The target is the S1 RNA-binding domain-containing protein from Bacillaceae, and the binder is a 70-residue minibinder.

Target sequence: DVVEGTVQRLTDFGAFANVGGVDGLVHISRISHERVEQPSEVLEQAQKVKVKVISVDADKQRISLSIKAAQPGPWENVAGEIKVG
Starting binder sequence: SSENEMIIDMPLDYAEELAKQGKTPSPEEIPDAVRFVRKIREEGFNVLKREIAKDLDGEPIFRVTIERAN

The predicted pose of the binder on its target:
Amino acid sequence: DVVEGTVQRLTDFGAFANVGGVDGLVHISRISHERVEQPSEVLEQAQKVKVKVISVDADKQRISLSIKAAQPGPWENVAGEIKVG
Amino acid sequence: SSENEMIIDMPLDYAEELAKQGKTPSPEEIPDAVRFVRKIREEGFNVLKREIAKDLDGEPIFRVTIERAN
């Protein structure tokens, strides 16, 4: 369920991206595994990004997106698993 | 239909704690939700609706319906 979107607009609370003609927001907390204060730190307008659709309103064809969820988790980049400590 | 309306969702990190209490707080009781709405209005959007909802994985989210008015 990972699809490609195109960044349309950057705001203080996130980035709007278009996916297949439908606009959705990537909340700033869902942009990167690293803390981001402003979306422009890691994104720019017209940038193509891989996103996962995390919420839909099918009656109005509205969607919400996550870039973070579309990427390999920290565990896929690290050979091992984290234990509850 | 209203093509100038969008949903914008904020994750809520309280899901397990709220389930333990059996309560669903109002958006006015969640500081992060209040701040999210403020930032939305500061960006020039009109807020049409606010609600607690769940994403496709069943995780709690704060959903704001906005209008691209400004």

Everything said here about structure, contacts and binding comes from computer models; no effect has been checked at the bench.

## Round 1: R50Q

R50 lies on the binder's second strand. In the starting design this long, positively charged side chain had no lasting contact with the target. The change replaced it with glutamine, which is polar but uncharged.

The calculation saw essentially no difference, so the starting design remained the running best. Q50 had no steady partner on the target either. A side chain that touches nothing probably has little to lose at the interface, even when its charge is removed.

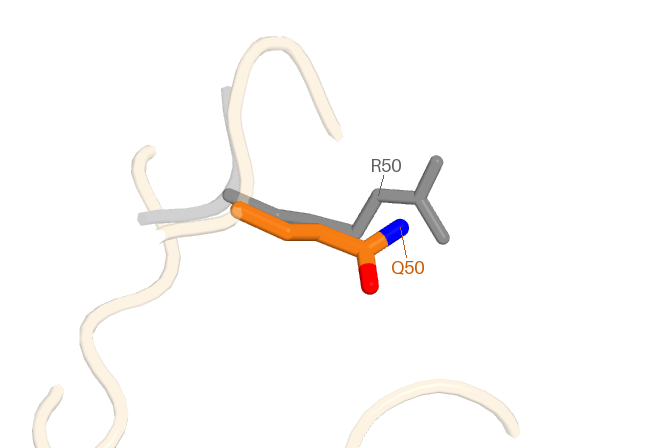
R50Q on the binder, with the old side chain in gray and the new one in orange; no target residue is close enough to be drawn. These views use one predicted model apiece and draw its polar contacts as dashes; a bond that most other predictions lack is treated as absent in the text.

## Round 2: P11F, I40V and T65K

Three changes came together. P11, on the first strand, rested against target H27 and R30. I40, on the second helix, packed against target F13. T65, on the third strand, made only slight contact with target R62. The replacements were a large aromatic ring at 11, a slightly smaller aliphatic side chain at 40 and a positive charge at 65.

The trio came out far behind in the prediction, and the running best was unchanged. The model gave no trustworthy placement for the altered binder, so there are no new contacts to read. K65 would have put a positive charge near the positive R62, which may have hurt, but the round can't separate that from the other two changes.

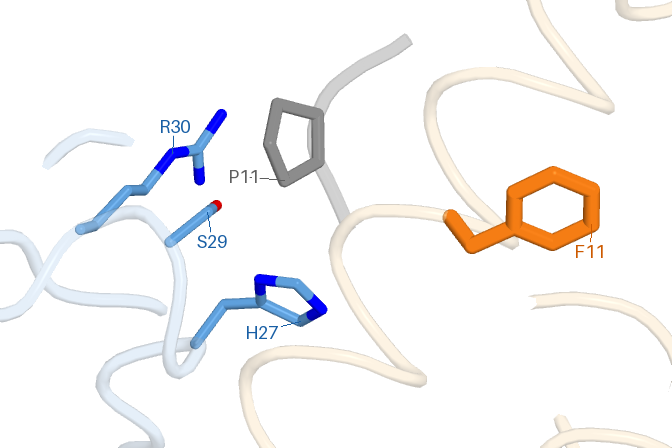
P11F, with the variant laid onto the earlier design's pose, near target H27, S29 and R30.

## Round 3: D9K

D9 sits in the middle of the binder's first strand. Its short, negative side chain hydrogen-bonded to target S55 and S64 and also lay against S64. The change put lysine there, which is longer and positively charged.

This single change was strongly disfavored by the calculation, and the running best stood. The pose was too uncertain to list new contacts. A likely reason is that a long, positive side chain could not take over the role of a compact, negative one beside the two serines.

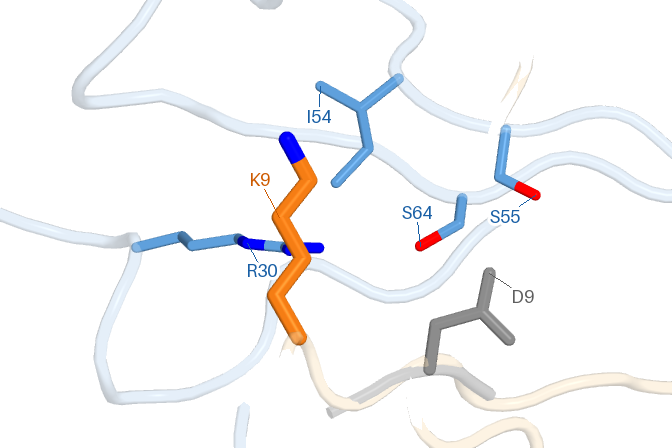
D9K, with the variant laid onto the earlier design's pose, near target R30, I54, S55 and S64.

## Round 4: D9T

The same position was changed again, still starting from the original design. Threonine is about as compact as aspartate and can still hydrogen-bond, but it carries no charge.

The prediction placed it level with the running best, which therefore stayed in place. T9 kept its hydrogen bond and packing with target S64, lost the one to S55, and gained hydrogen bonds to R30, one of them through the binder's backbone. Nearby, E5 added a backbone hydrogen bond to target R62, while I7 moved from target I63 to D57. Small size and hydrogen-bonding ability seem to have been enough here without the negative charge.

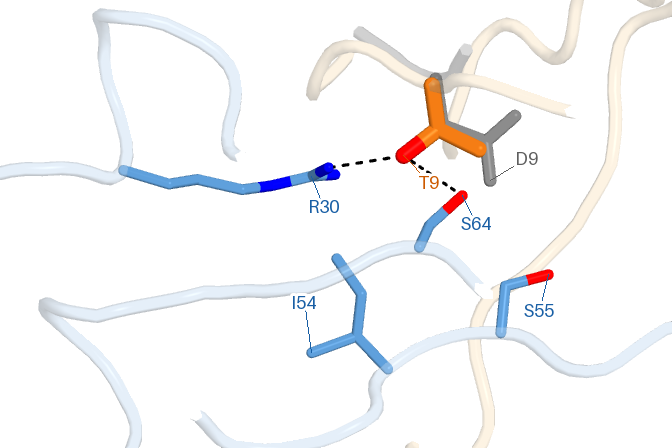
D9T near target R30, I54, S55 and S64.

## Round 5: M10Q

M10, next along the first strand, packed its greasy side chain against target H27. Glutamine is of similar length but ends in a polar amide.

The change was predicted to destabilize the complex, and the running best did not move. The model was not sure enough of the new arrangement to name contacts for Q10. The plausible cause is polarity: an amide gains less than a hydrophobic side chain from being pressed against a neighboring ring.

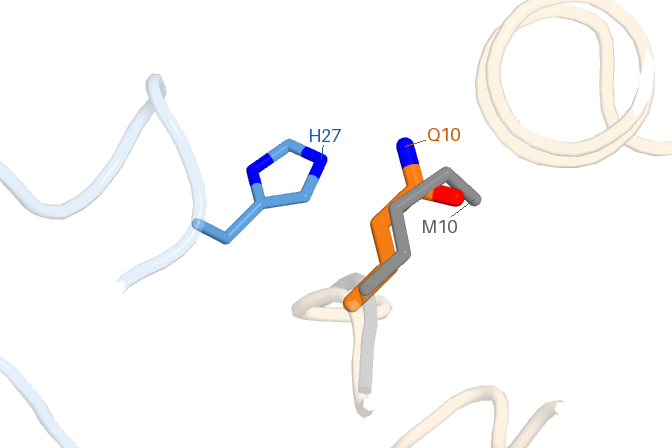
M10Q near target H27.

## Round 6: I7V, P11R and F36W

Three contact positions changed at once. I7, on the first strand, packed on target R62 and I63. P11 covered target H27 and R30. F36, on the second helix, packed on target F13 and H27. Valine trimmed the first, arginine brought length and positive charge to the second, and tryptophan enlarged the ring at the third.

The combination came out behind in the prediction, and the running best was kept. Again the modelled pose was not reliable enough to describe what the new side chains touched. R11 would have brought positive charge toward the positive R30, a possible source of trouble, but nothing here isolates it from its two companions.

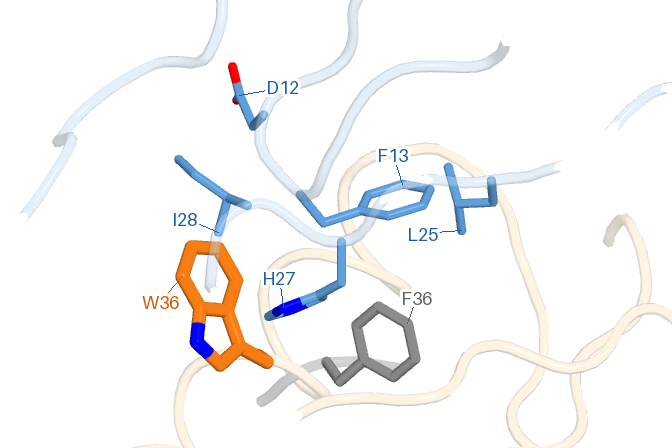
F36W near target D12, F13, L25, H27 and I28.

## Round 7: M6H

M6, on the first strand, packed against target F16, D23 and G24. Histidine replaced its flexible chain with a flat, more polar aromatic ring.

The calculation favored the change, and M6H became the running best. H6 still packed on target F16, gave up D23 and G24, and picked up L25. D9 also gained a backbone hydrogen bond to target R30. An aromatic ring may simply suit the company of F16 better than a floppy methionine does.

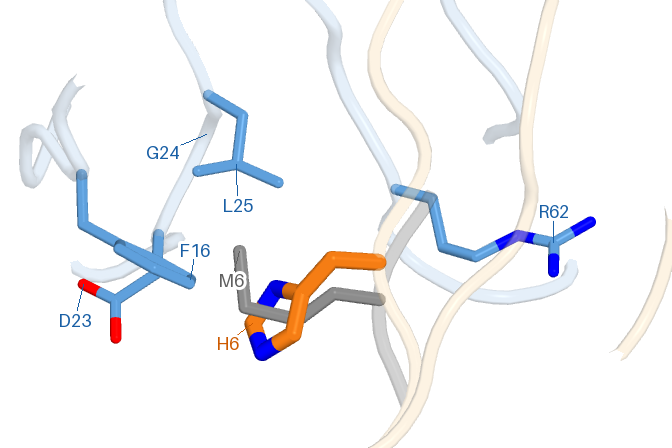
M6H near target F16, D23, G24, L25 and R62.

## Round 8: D9Y, I40M and F45N

Starting now from the M6H design, this round altered three residues. D9 hydrogen-bonded to target S55 and S64, and its backbone did so to R30. I40 packed on target F13. F45, on the second strand, covered target R9, F13 and F16. Tyrosine put a bulky ring at 9, methionine a more flexible chain at 40, and asparagine a small polar group at 45.

The prediction put this variant far behind, so the M6H design was carried forward. No dependable pose emerged. F45N removed a large hydrophobic surface from a greasy patch and D9Y added bulk to a compact site; either could have contributed, and the round can't divide the blame.

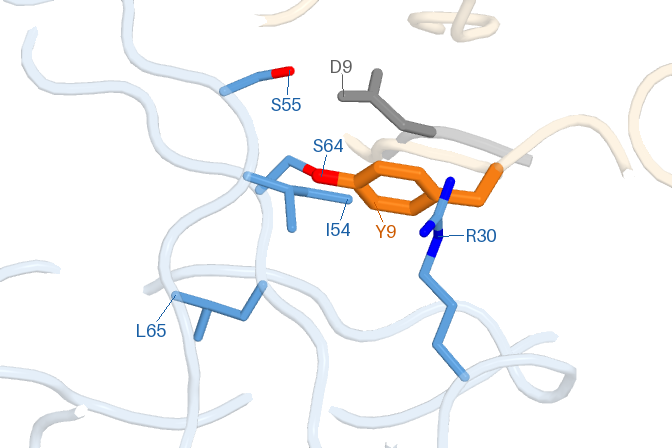
D9Y, with the variant laid onto the earlier design's pose, near target R30, I54, S55, S64 and L65.

## Round 9: R68E

R68 is near the end of the binder's third strand. Its positive charge sat close to target R9, which is also positive. Glutamate reversed the sign of the binder's charge.

The change was predicted to stabilize the complex, and it joined M6H in the running best. E68 formed a salt bridge with target R9. The chemistry is easy to read: a probable repulsion gave way to an attraction.

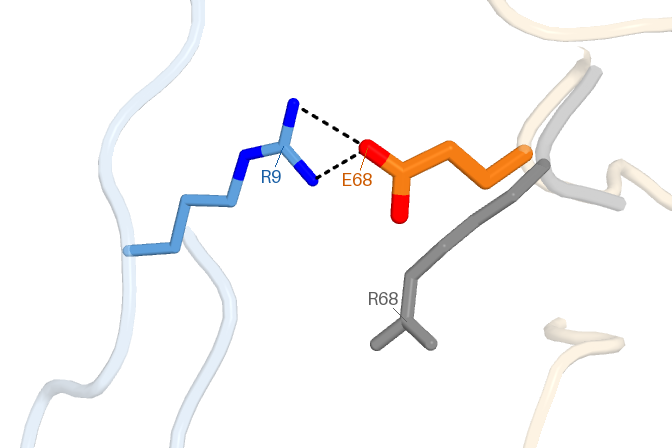
R68E near target R9.

## Round 10: I61V

I61, on the third strand, only grazed target R30. Valine is the same kind of side chain with one carbon fewer.

The two designs were indistinguishable in the prediction, and the running best stayed put. V61 made the same light contact with R30. So small a trim at the edge of the interface presumably had little to disturb.

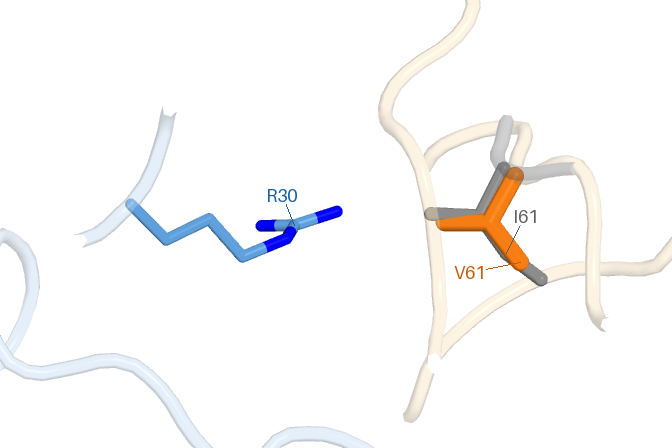
I61V near target R30.

## Round 11: I8V, D55E and I66V

I8, on the first strand, packed on target F13, L25 and H27. I66, on the third strand, packed on F13 and L25 as well. D55, on the second strand, lay against target I54. The two isoleucines were shortened to valine, and the aspartate was lengthened to glutamate.

The set was strongly disfavored by the calculation, leaving the running best as it was. V8 kept F13 and L25 and exchanged H27 for F16, but V66 lost its steady contacts altogether. E55 gained a salt bridge with target R30 and still touched I54. Elsewhere, H6 let go of L25, and I7 lost I63 and S64 while gaining D57. Thinner hydrophobic packing around F13 and L25 is a reasonable suspect, though no single change can be held responsible. The new salt bridge did not rescue the set.

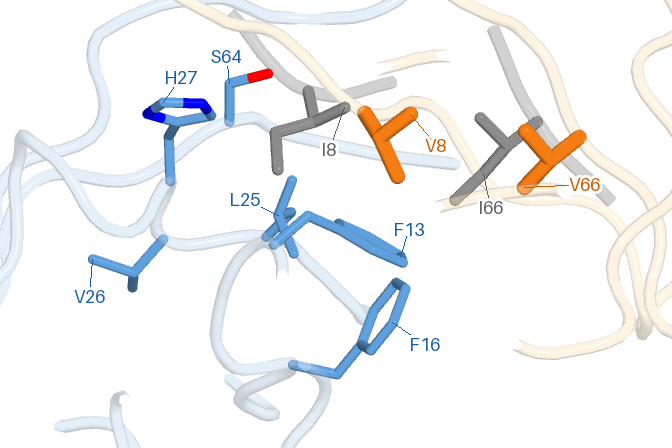
I8V and I66V near target F13, F16, L25, V26, H27 and S64.

## Round 12: F36P, K39N and L56Y

F36 packed on target F13 and H27. K39, on the same helix, was only marginally in contact with target D12 and F13. L56, in a loop, paired backbone to backbone with target I54 and packed on I54 and S55. Proline, asparagine and tyrosine took their places.

The outcome was a tie in the prediction, and the running best was retained. P36 had no steady contact, and N39 remained marginal. Y56 kept the backbone pairing and spread its packing over target V53, I54, S55 and V56. Binder Y14 gained H27 and S29, while H6 lost L25, I7 lost S64 and P11 lost H27. The larger surface of Y56 may have offset what was lost at 36, but only separate tests could show that.

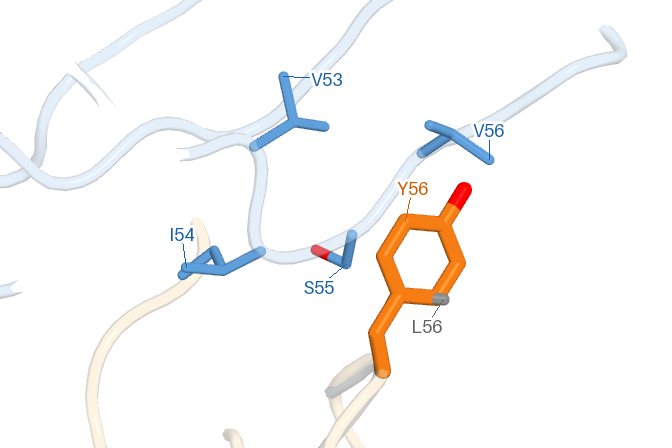
L56Y near target V53, I54, S55 and V56.

## Round 13: S2P, A15L and P60L

None of these three residues had a steady contact with the target. S2 is in a loop near the start of the chain, A15 is in another loop, and P60 is on the third strand. The changes made position 2 rigid, and gave 15 and 60 larger hydrophobic side chains.

Together they came out ahead in the prediction, and all three entered the running best. The new residues had no steady target contacts either, so the interface does not explain the gain. An effect on the binder's own fold is possible, but the model does not show which change mattered.

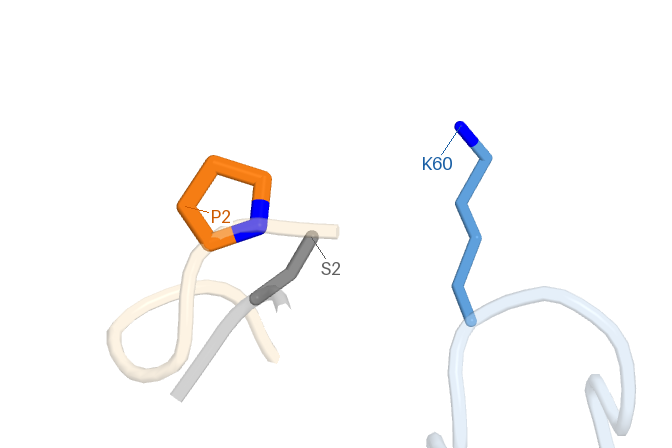
S2P near target K60.

## Round 14: D9E, P11E and I61V

D9 made its hydrogen bonds to target S55 and S64 and its backbone bond to R30. P11 packed on target H27, S29 and R30, and I61 grazed R30. Glutamate kept the negative charge at 9 with a longer chain, a second glutamate brought a new charge to 11, and valine trimmed 61.

The combination was predicted to be far worse, and the running best held. Yet E9 kept every listed contact of D9, and V61 touched R30 as lightly as before. E11 formed a salt bridge with target K68 but no longer packed on H27 or S29. Losing that packing may have cost something. I61V had been neutral in an earlier background, but this round alone can't apportion the loss.

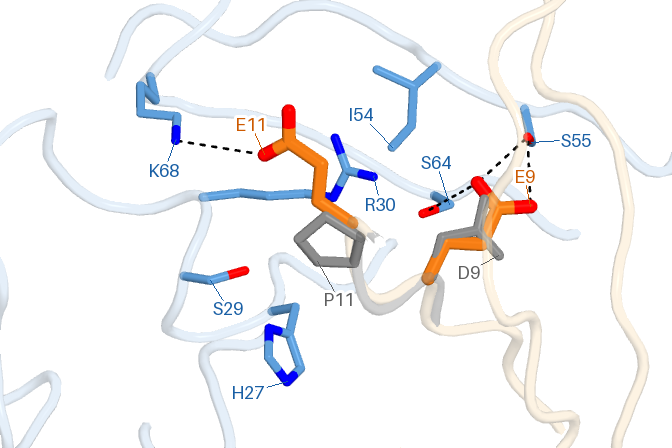
D9E and P11E near target H27, S29, R30, I54, S55, S64 and K68.

## Round 15: I61W

I61 was still only grazing target R30. Tryptophan replaced it with a much larger aromatic side chain.

The change came out far behind in the prediction, and the running best was unchanged. W61 did pack on target R30 and I54. However, D9 lost its backbone hydrogen bond to R30, L56 its packing on S55, and I66 its packing on L25. The bulky ring probably gained its own contacts by disturbing its neighbors'.

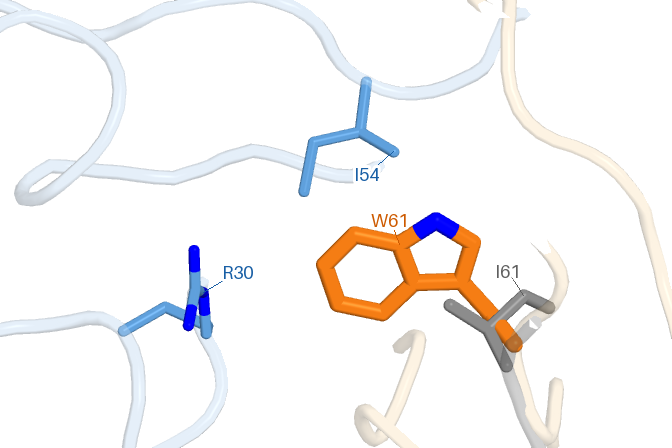
I61W near target R30 and I54.

## Round 16: D9E

This round tested D9E by itself. The charge stayed the same and the side chain grew by one carbon, at a position that bonded to target S55, S64 and R30.

The calculation strongly disfavored it, and the running best was kept. E9 again showed all of D9's listed contacts, and I8 even added packing on target V26, so the contacts don't account for the size of the drop. The extra length may strain a tight site. The result also shows that D9E could have been enough to sink the earlier combination, though P11E remains untested alone.

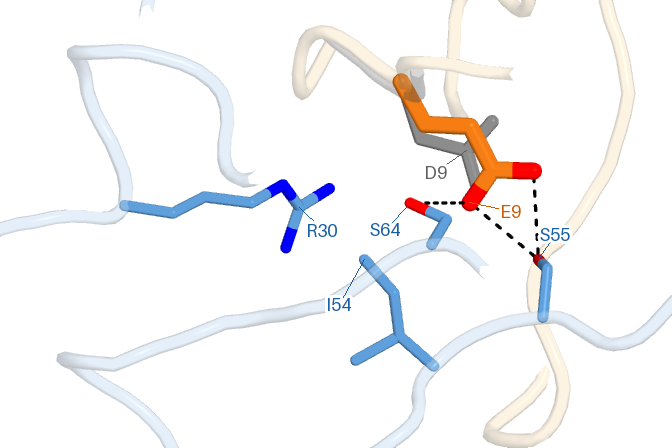
D9E near target R30, I54, S55 and S64.

## The final design and what this target wants

The overall best design was the one from round 13, carrying M6H, R68E, S2P, A15L and P60L. It was predicted to be far better than the starting design, with a confidently modelled interface.

Final binder sequence: SPENEHIIDMPLDYLEELAKQGKTPSPEEIPDAVRFVRKIREEGFNVLKREIAKDLDGELIFRVTIEEAN

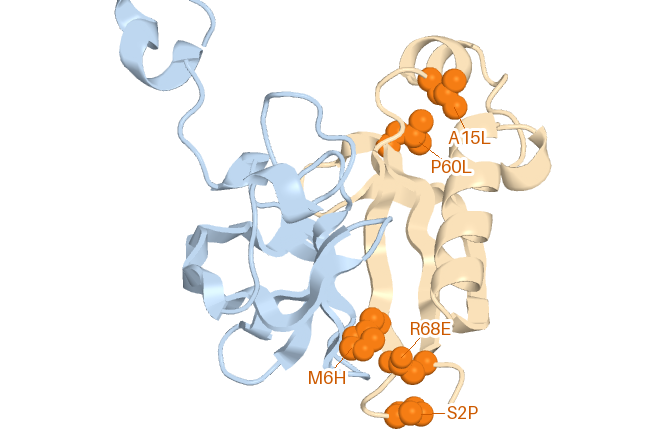
The whole final complex, with the target in pale blue, the binder in pale orange, and the side chains that differ from the start as orange spheres.

The predictions favor a binder whose first strand does much of the work. Position 9 faces target S55 and S64 and wants a short side chain that can hydrogen-bond: aspartate and threonine ranked alike, while lysine and even glutamate fared far worse alone. Position 10 wants a hydrophobic side chain against H27, since glutamine lost ground. At position 6, histidine beside F16 and L25 was preferred to methionine.

Charge should complement the target. An acid at 68 pairs with R9, where an arginine was disfavored. E5 with R62 and D57 with K52 follow the same logic, though neither was varied.

Around target F13, the design relies on hydrophobic residues at 8, 36, 40, 45 and 66. Rounds that changed 8, 40, 45 or 66 did badly, but always in combination, so the value of each is unsettled. Position 36 is less clear still, because proline there was tolerated alongside L56Y. P11 covers H27, S29 and R30, and every round that replaced it lost ground, again with other changes present.

Avoid bulk at 61, where valine was neutral but tryptophan was costly. Position 50, which touches nothing, appears free to vary. Finally, new contacts are not a guarantee: several variants gained a salt bridge or extra packing and still fell behind, while the gain from S2P, A15L and P60L came with no steady target contact at any of the three positions.